Mutating a nanobody against a MarR family regulator

The target is a MarR family transcriptional regulator from Actinomycetes.

Target sequence: MSAQPESPQDSTTTRLYLALGRLNRALRRDAKDATIGHGGLSALATLIEQGPQRAGTLAETEGITAPAMTRIVNSLVELGYVERTPDPADGRAQLVAPTTSGTALVLDKRAVRLRALQERLDRLSEDERAAVTTALAALENLTSEMS

Starting nanobody, numbered sequentially along the chain: QVQLQESGGGLVMTGGSLRLSCAVSGRTISTYSMAWFRQAPGKEREFVSGMNSNSGYTYSADSVKDRFTISRDKTKNTVYLQMNSLKPEDTAVYYCAAVDKNRGWIYILYGVSGYWGQGTQVTVSS

The two are predicted to dock like this:
Amino acid sequence: MSAQPESPQDSTTTRLYLALGRLNRALRRDAKDATIGHGGLSALATLIEQGPQRAGTLAETEGITAPAMTRIVNSLVELGYVERTPDPADGRAQLVAPTTSGTALVLDKRAVRLRALQERLDRLSEDERAAVTTALAALENLTSEMS
Amino acid sequence: QVQLQESGGGLVMTGGSLRLSCAVSGRTISTYSMAWFRQAPGKEREFVSGMNSNSGYTYSADSVKDRFTISRDKTKNTVYLQMNSLKPEDTAVYYCAAVDKNRGWIYILYGVSGYWGQGTQVTVSS
Repeated sequence: MSAQPESPQDSTTTRLYLALGRLNRALRRDAKDATIGHGGLSALATLIEQGPQRAGTLAETEGITAPAMTRIVNSLVELGYVERTPDPADGRAQLVAPTTSGTALVLDKRAVRLRALQERLDRLSEDERAAVTTALAALENLTSEMS
Repeated sequence: QVQLQESGGGLVMTGGSLRLSCAVSGRTISTYSMAWFRQAPGKEREFVSGMNSNSGYTYSADSVKDRFTISRDKTKNTVYLQMNSLKPEDTAVYYCAAVDKNRGWIYILYGVSGYWGQGTQVTVSS
């Protein structure tokens, strides 16, 4: 049997629970605002790990058709996450390579979330930011294992 | 199964060098994509440098890419991190991680299980 339900006088508890959940979802949405999807993320990860390669090779590695990979690559180029460069071995061919922004998107997900949080904190008044700062120790203690 | 043991950490002055080692036992290192991660006090674990098992292609985080080099020695079944021009911000516990060759080291960041060492402390003083 579950414990007795929370009373209306626990509105602080309810508000905190909802605020933390909503904030977390907002930060995750901000981090995903690039909208590259799983195919784009997978393609970027492959480029970072295996190096620049032709879109045809990338399509084979990802197990999708060449036209599907072309659409993914075009989207990533438009978003600034990859670039096409001439293949040094064959100047007529193009390699796809990650940009600094594309690499950061994949490798530094914490930094993207922290930047998003900082931007939201910057919208607060000075008094509101001070209140958040004051609460930090208590919030950190909430994650401790309590006996 | 596979076990990873880091060594080579210690105290070093700013501008100095260290070489970290990650000895792999149980399986050959060729079956794994290998990476180094680090965690400073109060910070989340972050990627440092990785090596793809198939191509041997390496990638290092921008903050270290001109100073740190990942390499391997198959005869010693060991992965290295050569750390040059060390700065105080490089102070952290450094971890070696291994991921099966059918997955890249990058997927550790997305929750794929890998094998980890216990870590070795690097402290860079002024």

None of these binders has been made or tested, and all structures and binding effects are predictions.

Candidate 1. Problem: The binder's Tyr57, in CDR2, lies against target residues Glu49 to Pro52. Its Tyr110, in CDR3, touches target Leu41 and Lys109 and hydrogen-bonds to the target's Val106 backbone. Do Y57R and Y110H leave predicted binding intact? Solution: No, they impair it severely, and the starting design remains the parent, the best so far. No reliable pose emerges, perhaps because the more polar replacements pack less well.

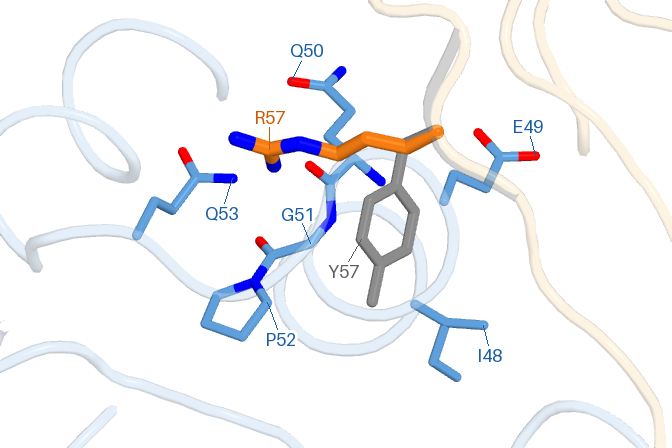
Y57R superimposed near target Ile48 to Gln53, with the old side chain gray, the new one orange and target residues blue. The close-ups each come from a single predicted structure, whose polar contacts are dashed; some don't hold up in repeat predictions, and the text doesn't count them.

Candidate 2. Problem: Consider Y110W, at that same CDR3 tyrosine, with G114A, where the glycine has no steady contact. Do they raise, lower or preserve predicted binding? Solution: They raise it, and both enter the parent. Trp110 keeps the hydrogen bond and covers target Leu41, Ala45 and Val106, while Ala114 stays off the target. The larger ring may suit this nonpolar patch, though neither mutation is isolated.

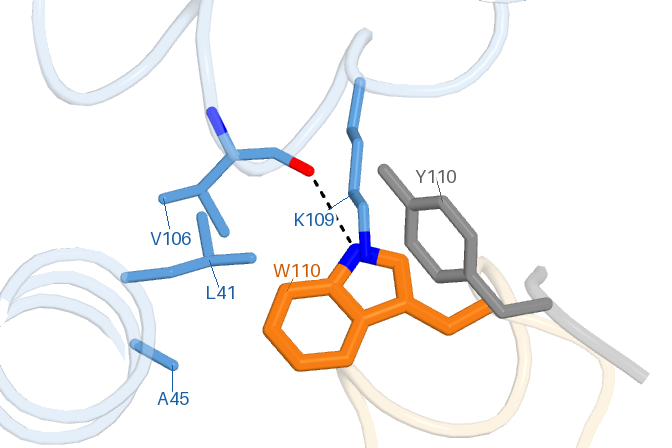
Y110W superimposed beside target Leu41, Ala45, Val106 and Lys109.

Candidate 3. Problem: The binder's Ile106 nestles among target helix residues Ala45, Ile48, Glu49, Val106 and Leu107, with a backbone hydrogen bond to Glu49. Its Val112 makes no lasting contact. Is the I106L, V112L variant predicted to bind less or more avidly than the parent? Solution: Less avidly, so the parent stays. The pose is uncertain, leaving no contacts to explain the cost of such conservative mutations.

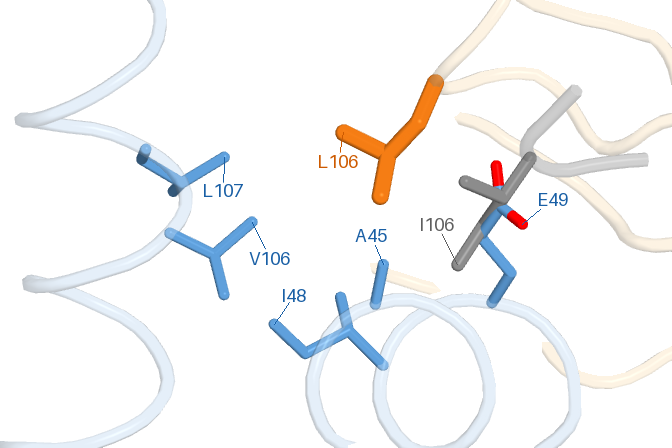
I106L among target Ala45, Ile48, Glu49, Val106 and Leu107.

Candidate 4. Problem: The binder's Ser55 grazes target Glu49 and Gln50, its Tyr107 grazes Glu49, and its Ser113 has no stable contact. Do S55L, Y107V and S113N leave predicted binding intact? Solution: Yes, essentially untouched, and the parent is retained. None of the new residues steadily meets the target, suggesting that these positions contribute little here.

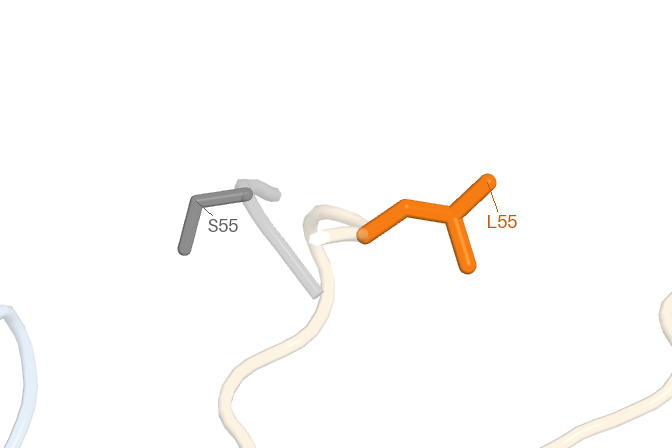
S55L superimposed, with no target residue close enough to draw.

Candidate 5. Problem: Consider V99G, W105Y and W110L, all in CDR3. Val99 is off the target, Trp105 contacts target Ile48, Glu49 and Leu107, and Trp110 covers the patch around target Leu41. Does predicted binding rise, fall or hold? Solution: It rises sharply, and all three are carried forward. The pose shifts: Tyr105 rests on target Ile48 and keeps a backbone hydrogen bond to Glu49, while Leu110 meets target Leu107 and Arg110. The binder's Asn52 gains hydrogen bonds to the target's Ile48 and Glu49 backbone, and its Tyr57 leaves Glu49 to Gly51 and reaches Ala97. Smaller side chains may permit this closer CDR2 fit.

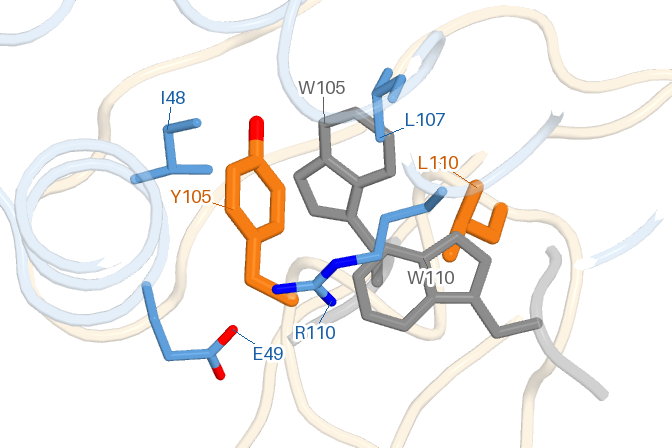
W110L and W105Y superimposed near target Ile48, Glu49, Leu107 and Arg110.

Candidate 6. Problem: The binder's Tyr59, in CDR2, spans target Thr100, Thr103, Ala104 and Leu107. Its Ile106 touches target Ala45 and Ile48, and its Leu109 touches target Leu107. Should the Y59L, I106R, L109F variant bind less or more avidly in the prediction? Solution: Far less avidly, and it is dropped. No dependable pose appears. Arginine may bring charge into a nonpolar site, and losing the tyrosine ring could also hurt.

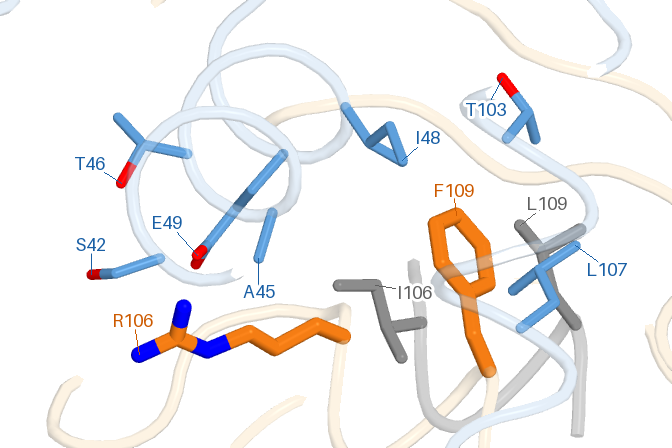
I106R and L109F near target Ala45, Ile48, Glu49, Thr103 and Leu107.

Candidate 7. Problem: The binder's Tyr57 rests on target Pro52 and Ala97, while its Tyr105 and Ile106 both touch target Ile48 and bond to Glu49 through their backbones. Do Y57L, Y105R and I106R leave predicted binding intact? Solution: No, it suffers badly, and the parent stands. The pose is unresolved. Despite the nearby glutamate, adjacent arginines probably replace nonpolar packing poorly.

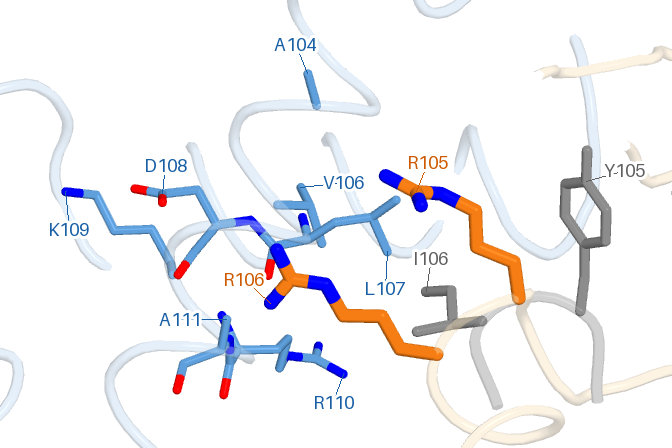
I106R and Y105R superimposed near target Ala104 and Val106 to Ala111.

Candidate 8. Problem: Consider Y57F and Y59W, at the CDR2 tyrosines facing target Pro52 and the Thr103 helix, with R103K at a binder position lacking steady contact. Do they raise, lower or preserve predicted binding? Solution: They lower it greatly and are discarded. Phe57 trades target Ala97 for Pro98, Trp59 loses target Ala104, and Lys103 brushes target Glu49. These modest changes hardly explain so large a drop.

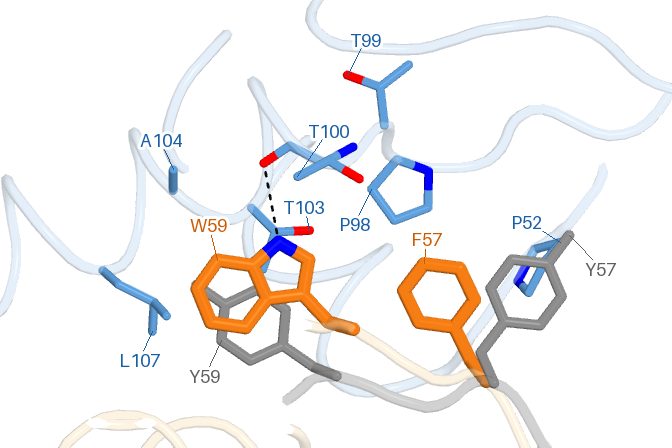
Y59W and Y57F beside target Pro52, Pro98, Thr100, Thr103, Ala104 and Leu107.

Candidate 9. Problem: The binder's Asn102 skims target Glu140, Asn141 and Ser144, its Tyr105 sits on target Ile48, and its Leu109 on target Leu107. Is the N102K, Y105F, L109P variant expected to bind less or more avidly? Solution: Much less avidly, leaving the parent in place. The pose moves, and Phe105 adds target Thr103, but Lys102 and Pro109 lack steady contact. Binder residues 105 and 106 lose their backbone bonds to target Glu49, possibly because proline distorts CDR3.

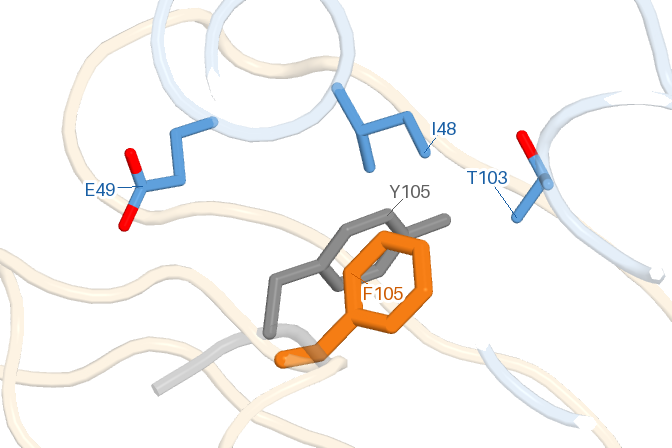
Y105F beside target Ile48, Glu49 and Thr103.

Candidate 10. Problem: The binder's Ser55 brushes target Gly51 and Pro52, its Asn102 skims the target's Glu140 region, and its Ile106 contacts target Ala45 and Ile48. Do S55N, N102R and I106L leave predicted binding intact? Solution: No, they impair it, and none is kept. Asn55 settles on target Gly51, Arg102 on target Glu140 and Asn141, and Leu106 adds target Val106. These added contacts do not account for the decline.

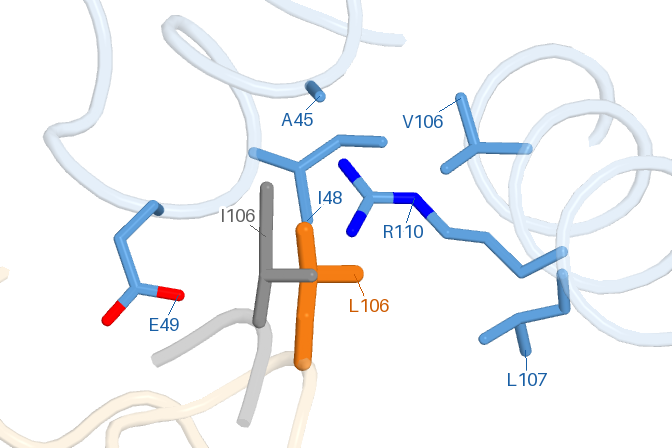
I106L near target Ala45, Ile48, Glu49, Val106, Leu107 and Arg110.

Candidate 11. Problem: Consider I106L, Y107D and V112L. The binder's Ile106 sits against target Ala45 and Ile48, while its Tyr107 and Val112 have no steady contacts. Does predicted binding rise, fall or hold? Solution: It rises, making this the parent. Leu106 keeps the backbone bond and touches target Ala45, Ile48, Glu49, Val106, Leu107 and Arg110. Leu112 reaches target Leu114, Leu110 adds target Ala111, and Asp107 grazes target Glu49 and Arg110. Broader nonpolar packing may help, but both leucine mutations appeared in losing candidates, so the benefit seems to depend on the pose or on Asp107.

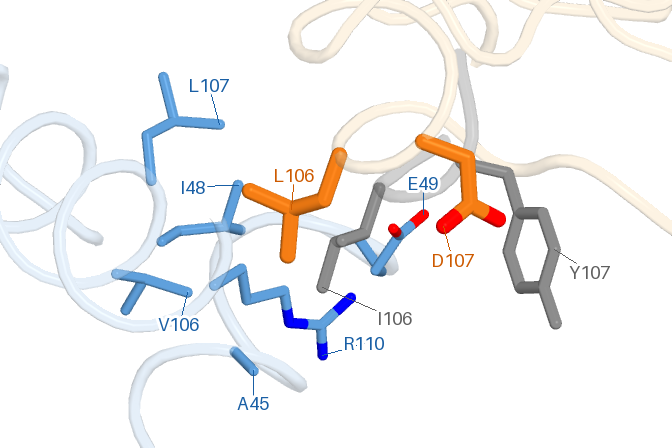
I106L and Y107D near target Ala45, Ile48, Glu49, Val106, Leu107 and Arg110.

Candidate 12. Problem: The binder's Tyr105 covers target Ile48, its Leu106 fits between the target's helices, and its Leu109 meets target Leu107. Is the Y105Q, L106Y, L109I variant predicted to bind less or more avidly? Solution: Far less avidly, so the parent holds. No trustworthy pose results. Glutamine gives up an aromatic face, and tyrosine may crowd the leucine's site.

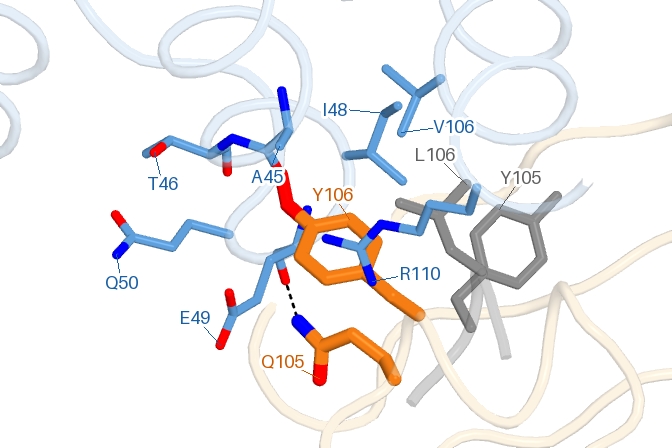
L106Y and Y105Q near target Ala45, Ile48, Glu49, Val106 and Arg110.

Candidate 13. Problem: The binder's Tyr57 contacts target Pro52, Ala97 and Pro98, its Gly104 grazes target Glu49, and its Leu110 contacts target Leu107, Arg110 and Ala111. Do Y57I, G104M and L110I leave predicted binding intact? Solution: No, it falls steeply, and they are rejected. The pose is unclear, but isoleucine may stack against prolines less well than a ring does.

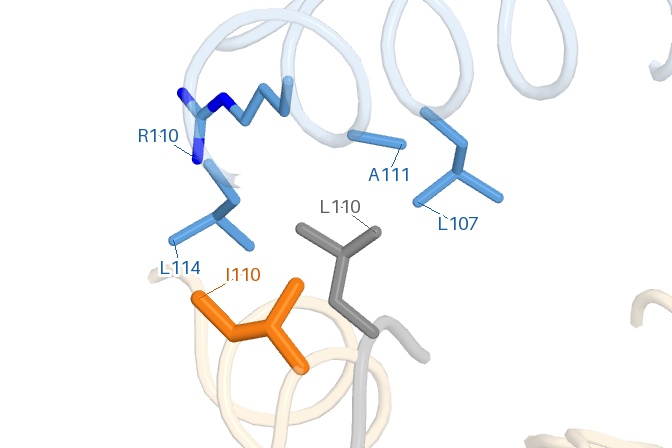
L110I superimposed beside target Leu107, Arg110, Ala111 and Leu114.

Candidate 14. Problem: Consider S55G, Y57W and G104M. The binder's Ser55 skims the target's Gly51–Pro52 loop, its Tyr57 lies on the target prolines, and its Gly104 borders target Glu49. Do the mutations raise, lower or preserve predicted binding? Solution: They lower it, and the parent remains. Gly55 loses contact, Trp57 gains target Ile48 and Gly51 but leaves Ala97, and Met104 presses on target Glu49. The added bulk may displace CDR2, since Asn52 loses its bond to target Ile48 and Tyr59 loses target Ala104.

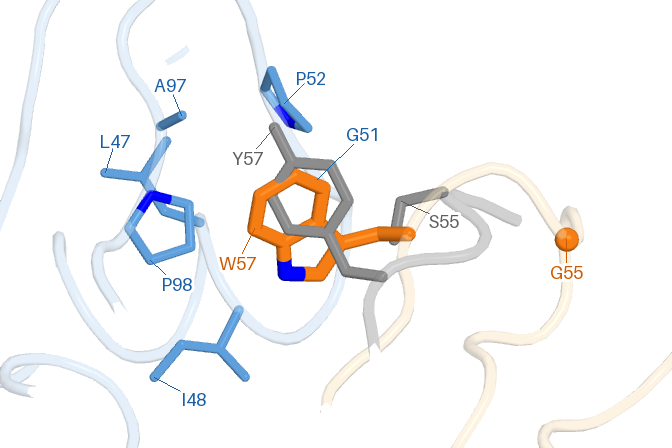
Y57W and S55G near target Ile48, Gly51, Pro52, Ala97 and Pro98.

Candidate 15. Problem: The binder's Asn52 bonds to the target's Ile48 and Glu49 backbone, its Tyr59 covers target Thr103, Ala104 and Leu107, and its Gly104 borders target Glu49. Is the N52S, Y59L, G104W variant expected to bind less or more avidly? Solution: Much less avidly, and it is set aside. No convincing pose forms. Serine may be too short for those bonds, leucine too small and tryptophan too bulky.

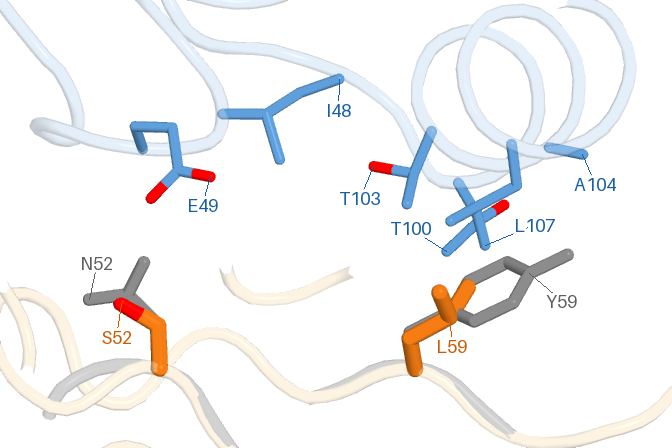
Y59L and N52S superimposed near target Ile48, Glu49, Thr103, Ala104 and Leu107.

The best design is candidate 11, predicted to bind far better than the start and with a confidently modelled interface. It carries V99G, W105Y, I106L, Y107D, Y110L, V112L and G114A.

Final sequence: QVQLQESGGGLVMTGGSLRLSCAVSGRTISTYSMAWFRQAPGKEREFVSGMNSNSGYTYSADSVKDRFTISRDKTKNTVYLQMNSLKPEDTAVYYCAAGDKNRGYLDILLGLSAYWGQGTQVTVSS

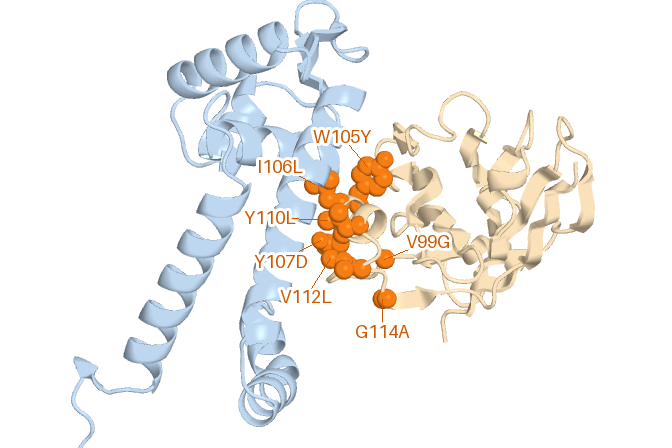
The final complex, with the target pale blue, the binder pale orange and side chains that differ from the start as orange spheres.

Against this target, the predictions favor nonpolar CDR3 packing held in place by hydrogen bonds. Binder Leu106 fits between the helices bearing target Ile48 and Leu107, and binder leucines 109, 110 and 112 follow the target helix from Leu107 to Leu114. Binder Tyr105 covers target Ile48, and the backbones of binder residues 105 and 106 bond to target Glu49. In CDR2, the predictions favor Asn52 for bonding to the target backbone, Tyr57 on the target prolines, and Tyr59 along target Thr103 to Leu107.

They disfavor candidates that put arginine at binder position 105 or 106, add bulk at 104, or replace Tyr57, Tyr59 or Leu109, even with similar residues. Because the mutations always come in groups, each of these preferences is an inference.